The target was a barstar (barnase inhibitor) domain-containing protein from Betaproteobacteria. Its site was a mostly helical surface, rich in aspartate and glutamate, with hydrophobic side chains among them.

Target sequence: MRTESPMKNAIHSFKTESTLTLDLKGVRSKKALMEALGTSLKLPKHYGQNWDAFADCVMDADWAKAAGYTVLVLDSAAAQKRFGEDWDTLTDILEEACDWWGERDKAFHVVMA

Starting antibody Fv: VH: QVQLQESGPGLVKPSETLSLTCTVSGFSVRIGYWHWVRQAPGKGLEWLGVIFVRRPTEYNTPFTSRLTISVDTSKNQFSLKLSSVTAADTAVYYCARFRRNNRTHWGQGTLVTVSS VL: EIVLTQSPDFQSVTPKEKVTITCRASQSVGSNLHWYQQKPDQSPKLLIKHASTLESGIPSRFSGSGSGTDFTLTINSLEAEDAATYYCQQYQSYPVTFGQGTKLEIK

Here is the predicted structure of the unmutated complex.
Amino acid sequence: MRTESPMKNAIHSFKTESTLTLDLKGVRSKKALMEALGTSLKLPKHYGQNWDAFADCVMDADWAKAAGYTVLVLDSAAAQKRFGEDWDTLTDILEEACDWWGERDKAFHVVMA
Amino acid sequence: QVQLQESGPGLVKPSETLSLTCTVSGFSVRIGYWHWVRQAPGKGLEWLGVIFVRRPTEYNTPFTSRLTISVDTSKNQFSLKLSSVTAADTAVYYCARFRRNNRTHWGQGTLVTVSS
Amino acid sequence: EIVLTQSPDFQSVTPKEKVTITCRASQSVGSNLHWYQQKPDQSPKLLIKHASTLESGIPSRFSGSGSGTDFTLTINSLEAEDAATYYCQQYQSYPVTFGQGTKLEIK
Repeated sequence: MRTESPMKNAIHSFKTESTLTLDLKGVRSKKALMEALGTSLKLPKHYGQNWDAFADCVMDADWAKAAGYTVLVLDSAAAQKRFGEDWDTLTDILEEACDWWGERDKAFHVVMA
Repeated sequence: QVQLQESGPGLVKPSETLSLTCTVSGFSVRIGYWHWVRQAPGKGLEWLGVIFVRRPTEYNTPFTSRLTISVDTSKNQFSLKLSSVTAADTAVYYCARFRRNNRTHWGQGTLVTVSS
Repeated sequence: EIVLTQSPDFQSVTPKEKVTITCRASQSVGSNLHWYQQKPDQSPKLLIKHASTLESGIPSRFSGSGSGTDFTLTINSLEAEDAATYYCQQYQSYPVTFGQGTKLEIK
């Protein structure tokens, strides 16, 4: 069974109740990145500001109360160059979250802009 | 800087279990996709499987009955056990980190010989 | 399972010449086709990701093209150091699979 391409040149609509914006413009350190993740994705106060904590939060049913999510990541090309391996870690976790919620029938879309 | 290092016995007797460990440094094994790939002498690359802490392990079809991949988060390691080995399992075994080939990291590889 | 078939299996080449290696997938992999270089006694090294994106630090004489089922790796002006075995790899679906390899030798 072949899946459809998720994106093409068109107006796209997602069946999501929550849109979260992660704006990485001006985010230049790992500390700032961890803070931006917590604020922009509305992570709980106990979020420990490290990659393990981030992964646990975005794959936690207590965090994901909406029927679905769209995560918009802004300034992504510049952030990729700026963060190197930390960018790879961020995208690995976001892709894992997409798979995680997809298996649980919850829409979870990440848009890189 | 992420580094992966394979370790384990270089010689295993037929019918026994091949056991290898990959030690990960510079990155948490709780994050990402951790693979085992092997290469028999003079042959091509063969993917064995992948582990991710929060998802079911995926195995290559010929190995589903005798391959186990596991992770030890306290030691920052992931491991391979291949039971009932034969000479056909003689290979260089690599551990690796990759997902859709966004930046990759490979161990140096370790030769495992299956011989009496 | 998605089978990747490379052509040729091996080729003896002269420096400065253009080399083309093909990879055909048994079913569509979109652009999730990647190329590796492997020299004797070394780990595989990623050259091209997502069919056509050159990995950082890889010389520009390497390029990749294709989508779906038919893919090509091109070395536009072969250097002696390019003698190696080349593999395509798909990660569209599990199991992850590799082509059988193409060995390039210098004449």

Binder residues carry H: or L: for the heavy or light chain, numbered sequentially along each; unprefixed residues belong to the target. All structures and binding changes were computed predictions, not laboratory measurements. Each variant was built on the incumbent, the best design so far, and replaced it only if it ranked higher.

## Variant 1: H:Thr104→Ser

The predicted interaction with the target was essentially unaffected by H:Thr104→Ser. Neither side chain made steady target contact from this CDR-H3 position, so the lost methyl group apparently mattered little.

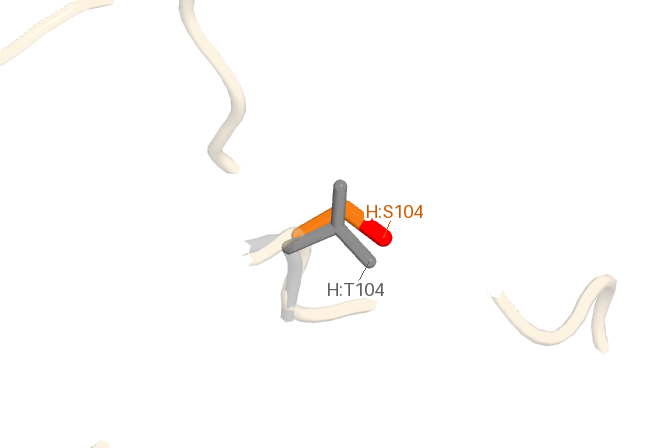
H:Thr104→Ser, with the old side chain gray and the new one orange; target residues, blue in other close-ups, are too distant to appear. Here and below, any dashes link polar atoms that lie close in one sampled model; the text follows the consensus of the predictions, so the two can differ.

## Variant 2: H:Arg103→Leu

After H:Arg103→Leu, the modelled interface was plausibly less stable. This CDR-H3 arginine had rested against target Asp88 and formed a salt bridge with it. Leucine cannot pair with a carboxylate, and the variant could not be placed reliably on the target.

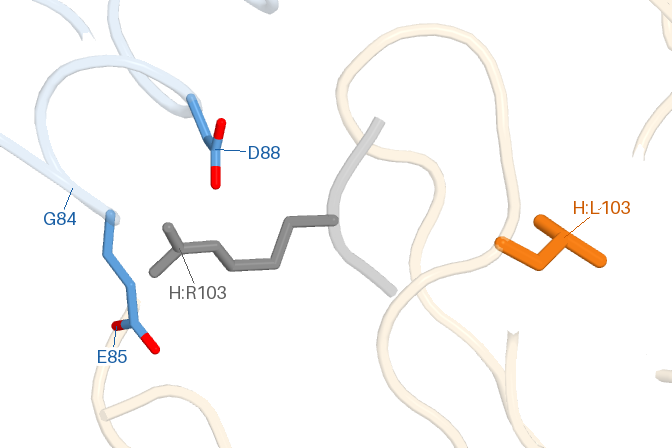
H:Arg103→Leu overlaid on the earlier pose, near target Gly84, Glu85 and Asp88.

## Variant 3: H:Arg97→Val

H:Arg97→Val seemed to diminish predicted affinity. The arginine, in CDR-H3, had formed a salt bridge with target Asp92. The variant's binding geometry was uncertain, but short, uncharged valine presumably left that acid without its partner.

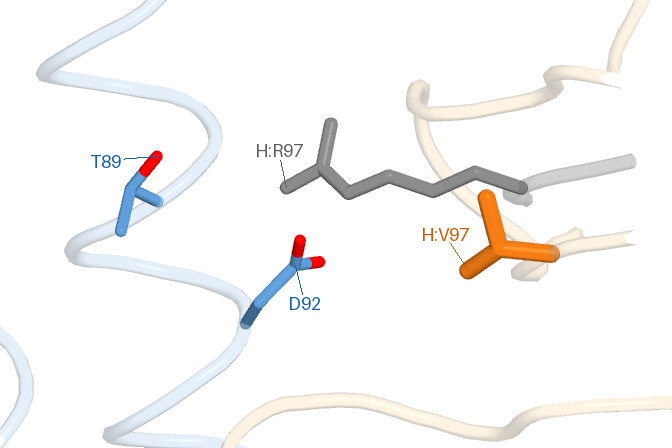
H:Arg97→Val beside target Thr89 and Asp92.

## Variant 4: H:Arg103→Tyr

Taken alone, the H:Arg103→Tyr variant was predicted to bind less tightly than the incumbent. It gave up the salt bridge to target Asp88 and yielded no dependable pose. With both leucine and tyrosine falling short, charge probably mattered more here than bulk.

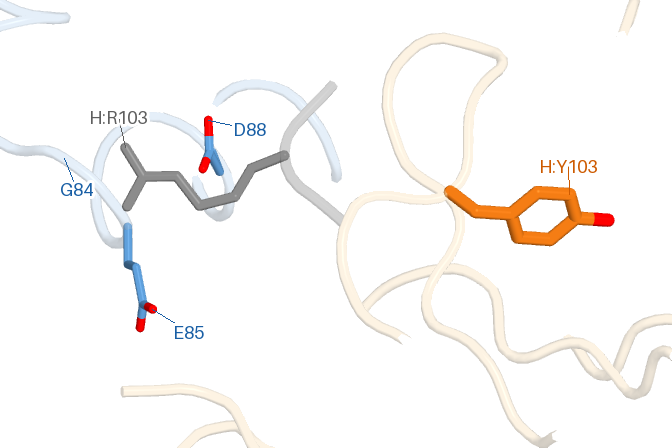
H:Arg103→Tyr overlaid on the earlier pose, near target Gly84, Glu85 and Asp88.

## Variant 5: H:Arg54→Trp

The H:Arg54→Trp variant was expected to bind worse. In CDR-H2, arginine had paired with target Asp56 while lying against Met59 and Trp100. Tryptophan might suit those hydrophobic neighbours but cannot supply the charge, and its own placement remained unresolved.

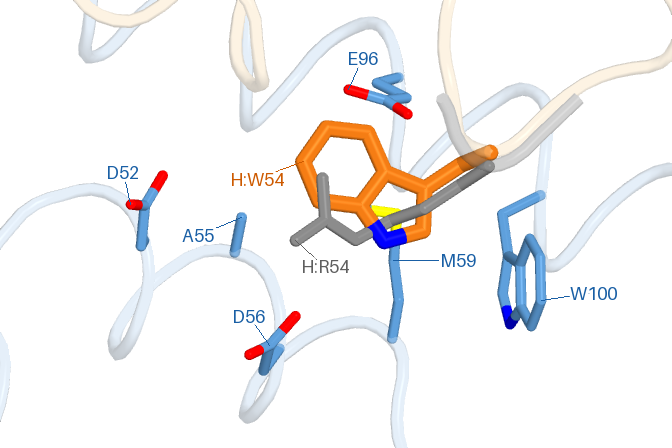
H:Arg54→Trp overlaid on the earlier pose, with target residues including Asp56, Met59 and Trp100.

## Variant 6: H:Arg30→Tyr

The binder with H:Arg30→Tyr was a predicted hit comparable to the incumbent. The CDR-H1 arginine had formed salt bridges with target Asp52 and Asp56. Tyrosine lay against both and hydrogen-bonded to Asp56, while H:Ile31 gained contact with target Thr89. These contacts may have offset the lost charge.

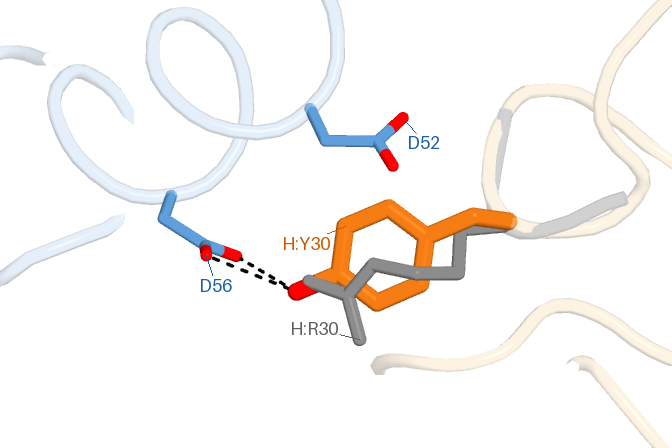
H:Arg30→Tyr beside target Asp52 and Asp56.

## Variant 7: H:Asn101→Arg

The computed interaction benefited from H:Asn101→Arg, and this variant became the incumbent. Asparagine had made no steady contact from CDR-H3, and arginine only grazed target Glu95. Elsewhere, H:Phe52 gained packing against target Glu96, while H:Arg55 lost its packing against Asp99. Extra positive charge near an acidic surface may have helped, though so light a contact hardly explained the gain.

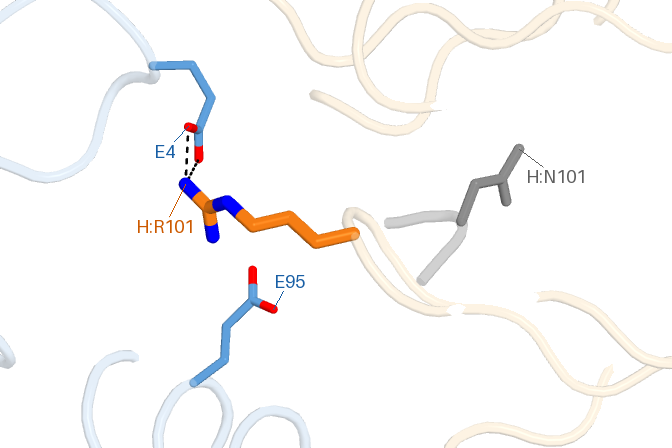
H:Asn101→Arg near target Glu4 and Glu95, with the old binder overlaid on the new pose.

## Variant 8: L:Gly30→Lys

After L:Gly30→Lys, the modelled interface was plausibly as stable as before. Glycine had made no steady contact from CDR-L1; lysine brushed target Glu4, and H:Arg101 gained a hydrogen bond to the backbone of target Arg2. These peripheral contacts apparently added little, and glycine stayed.

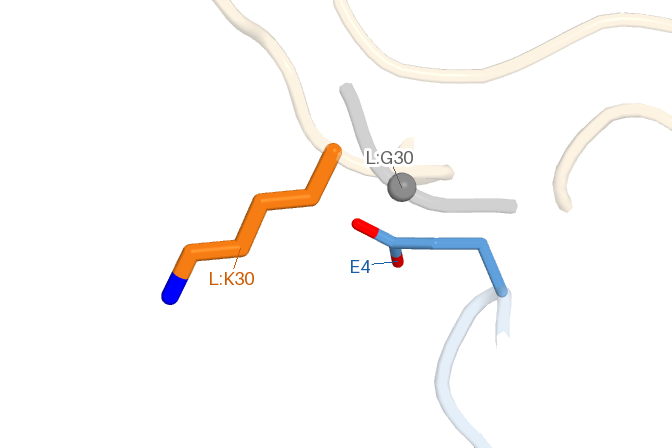
L:Gly30→Lys beside target Glu4.

## Variant 9: H:Arg99→Asn

H:Arg99→Asn seemed to leave predicted affinity intact. This CDR-H3 arginine had contacted target Glu95 and formed a salt bridge with Asp99. Asparagine kept the Glu95 contact and hydrogen-bonded to Asp92, while H:Tyr33 gained a hydrogen bond to target Asp99. H:Phe52 and H:Asn102 lost packing against target Glu96 and Asp92, respectively. The trade appeared even and was not kept.

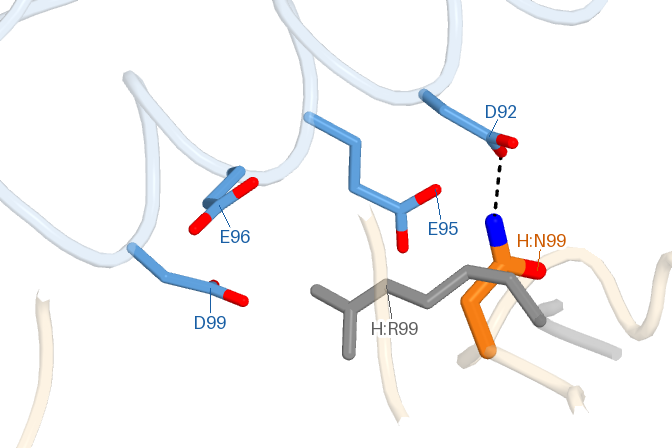
H:Arg99→Asn among target Asp92, Glu95, Glu96 and Asp99.

## Variant 10: H:Ile31→Arg

On its own, H:Ile31→Arg was predicted to loosen binding relative to the incumbent. The CDR-H1 isoleucine had nestled against target Trp51, Asp52 and Ile93. No trustworthy pose emerged with arginine, whose long, charged side chain probably suited this largely hydrophobic patch poorly.

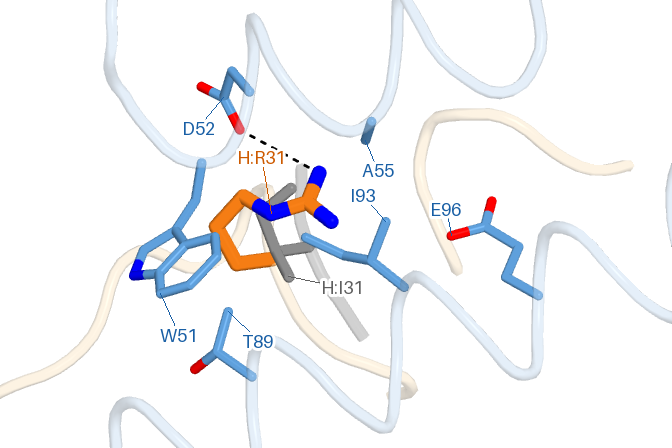
H:Ile31→Arg with target residues including Trp51, Asp52 and Ile93.

## Variant 11: H:Arg30→Asn

The H:Arg30→Asn variant was computed to bind worse. It gave up arginine's salt bridges to target Asp52 and Asp56, and its pose was uncertain. Since neutral tyrosine had been tolerated earlier, charge alone was an unlikely explanation; asparagine may have been too short to engage both acids.

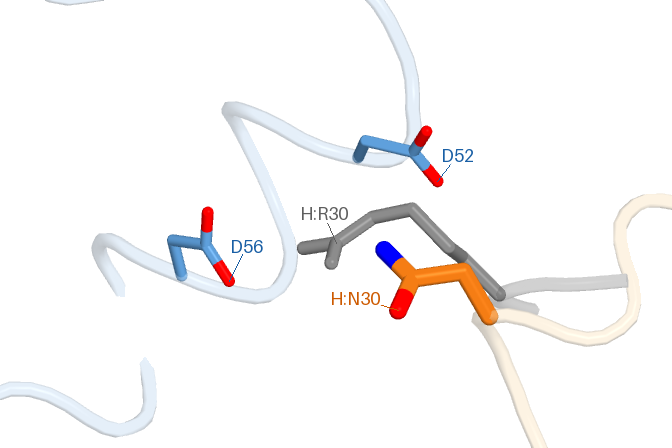
H:Arg30→Asn beside target Asp52 and Asp56.

## Variant 12: H:Arg99→Ser

The binder with H:Arg99→Ser was a stronger predicted hit and became the incumbent, retaining H:Arg101. Serine exchanged arginine's contacts with target Glu95 and Asp99 for a hydrogen bond to Asp92. Target Asp99 gained a hydrogen bond from H:Tyr33 and a salt bridge from H:Arg55, while H:Arg101 settled against target Glu95. H:Phe52 and H:Asn102 lost the same packing as with asparagine.

Because asparagine had also reached Asp92, that bond alone did not explain the gain. The smaller serine may have given neighbouring side chains room to engage.

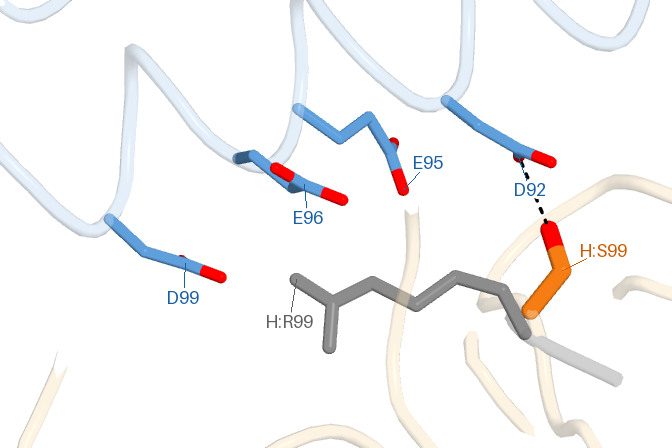
H:Arg99→Ser among target Asp92, Glu95, Glu96 and Asp99.

## Variant 13: H:Arg100→Phe

The predicted interaction suffered greatly with H:Arg100→Phe. In the incumbent, this CDR-H3 arginine lay along target Glu95 and formed a salt bridge with Asp99. The variant had no reliable placement, and a nonpolar ring was presumably a poor partner for two carboxylates.

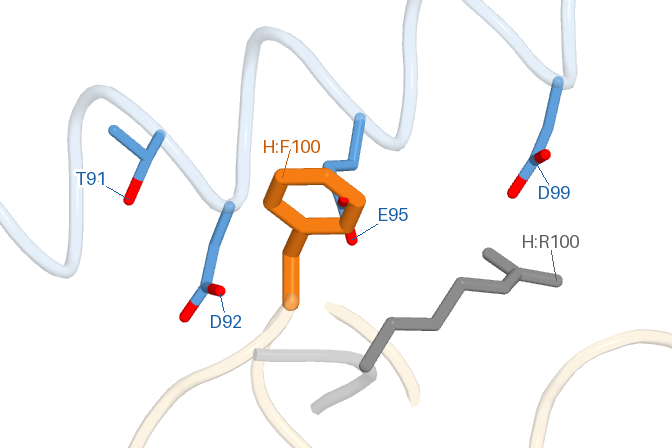
H:Arg100→Phe overlaid on the earlier pose, near target Thr91, Asp92, Glu95 and Asp99.

## Variant 14: H:Gly32→Lys

With H:Gly32→Lys, the modelled interface was plausibly about as stable as before. The CDR-H1 glycine's backbone had hydrogen-bonded to target Glu96. Lysine formed salt bridges with Glu85 and Asp92 and leaned on Thr89, and the pose shifted.

H:Tyr33 switched its hydrogen bond from target Asp99 to Glu96, and H:Ile31 and H:Phe52 gained packing, but H:Arg55 and H:Arg97 lost their bridges to target Asp99 and Asp92. New ion pairs apparently just replaced old ones, and glycine stayed.

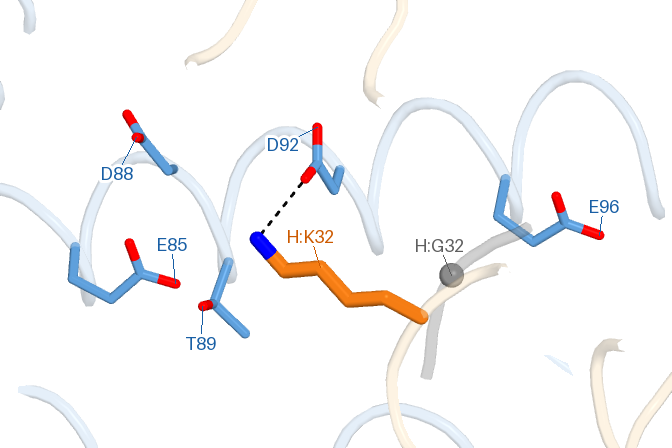
H:Gly32→Lys with target residues including Glu85, Thr89, Asp92 and Glu96.

## Variant 15: L:Ser93→Asn

L:Ser93→Asn appeared to leave computed affinity unchanged. Neither residue made steady target contact from CDR-L3, consistent with a mild polar swap outside the main interface.

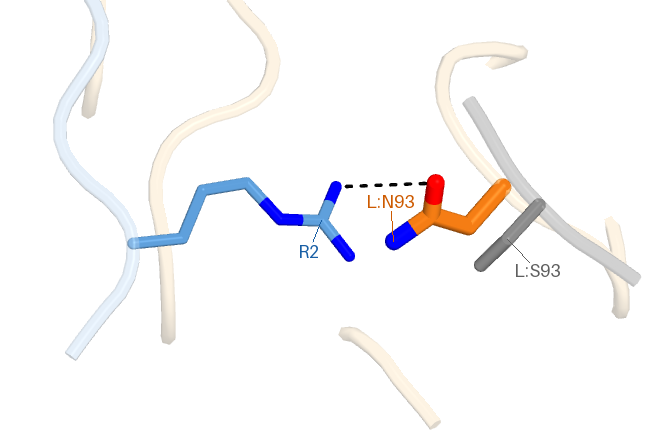
L:Ser93→Asn near target Arg2.

## Variant 16: H:Asn102→Arg

Taken alone, the H:Asn102→Arg variant was expected to bind far less tightly than the incumbent. This CDR-H3 asparagine had hydrogen-bonded to target Thr91, Asp92 and the backbone of Asp88. Arginine gave no convincing pose; despite its complementary charge, it was probably too long for that compact network.

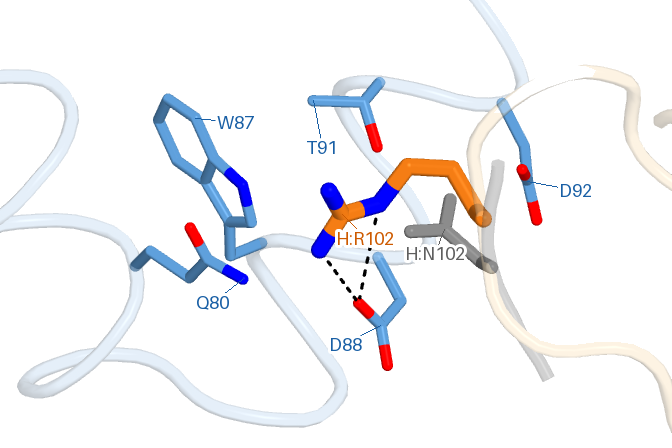
H:Asn102→Arg with target residues including Asp88, Thr91 and Asp92.

## Variant 17: H:Arg55→Met

The H:Arg55→Met variant was predicted to bind far better and became the incumbent. The CDR-H2 arginine had packed against target Asp99 and Trp100, with salt bridges to Asp99 and Glu103. Methionine contacted all three without a charge.

H:Ser28 gained a hydrogen bond to target Asp52, H:Ile31 packed against that same residue, and H:Phe52 reached target Met59. Meanwhile, Asp52 lost its packing with H:Arg30 and its bridge to H:Arg54, and H:Arg101 no longer rested on target Glu95. A flexible, nonpolar side chain may have suited Trp100 better and let the neighbouring loops settle.

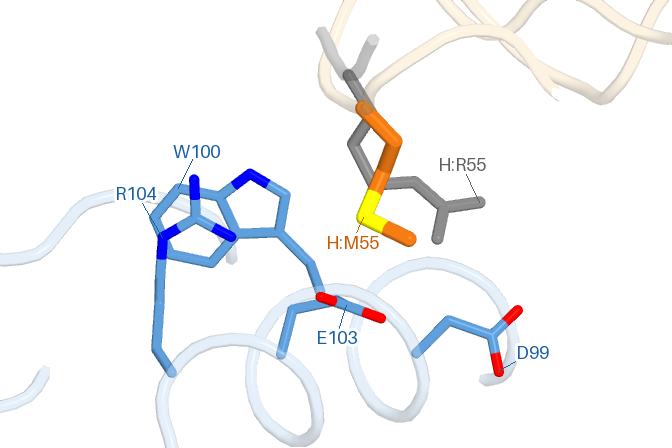
H:Arg55→Met beside target Asp99, Trp100, Glu103 and Arg104.

## The resulting design

The best design combined H:Asn101→Arg, H:Arg99→Ser and H:Arg55→Met. Its predicted binding was far better than the starting design's, and its interface was modelled with confidence.

Final sequence: VH: QVQLQESGPGLVKPSETLSLTCTVSGFSVRIGYWHWVRQAPGKGLEWLGVIFVRMPTEYNTPFTSRLTISVDTSKNQFSLKLSSVTAADTAVYYCARFSRRNRTHWGQGTLVTVSS VL: EIVLTQSPDFQSVTPKEKVTITCRASQSVGSNLHWYQQKPDQSPKLLIKHASTLESGIPSRFSGSGSGTDFTLTINSLEAEDAATYYCQQYQSYPVTFGQGTKLEIK

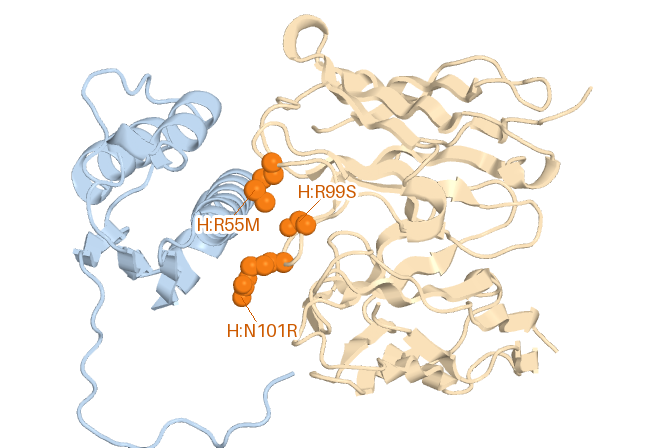
The final complex, with the target pale blue, the binder pale orange and side chains differing from the start as orange spheres.

The predictions favored an interface carried by the heavy chain, with arginines facing particular target acids: H:Arg30 at Asp52 and Asp56, H:Arg54 at Asp56, H:Arg97 at Asp92 and H:Arg100 at Asp99. Tyrosine could stand in at H:30, whereas asparagine could not. Arginine was also preferred at H:101 and, in the starting design, at H:103, although neither held a steady contact in the final complex.

Elsewhere, fit appeared to outweigh charge. The predictions favored hydrophobic H:Ile31 against target Trp51 and Ile93, methionine at H:55 against target Trp100, and compact hydrogen-bonding residues, H:Ser99 and H:Asn102, around target Asp92. They argued against replacing H:Arg54, H:Arg97 or H:Arg100 with hydrophobic residues, and against forcing arginine into H:31 or H:102 simply because the site was acidic.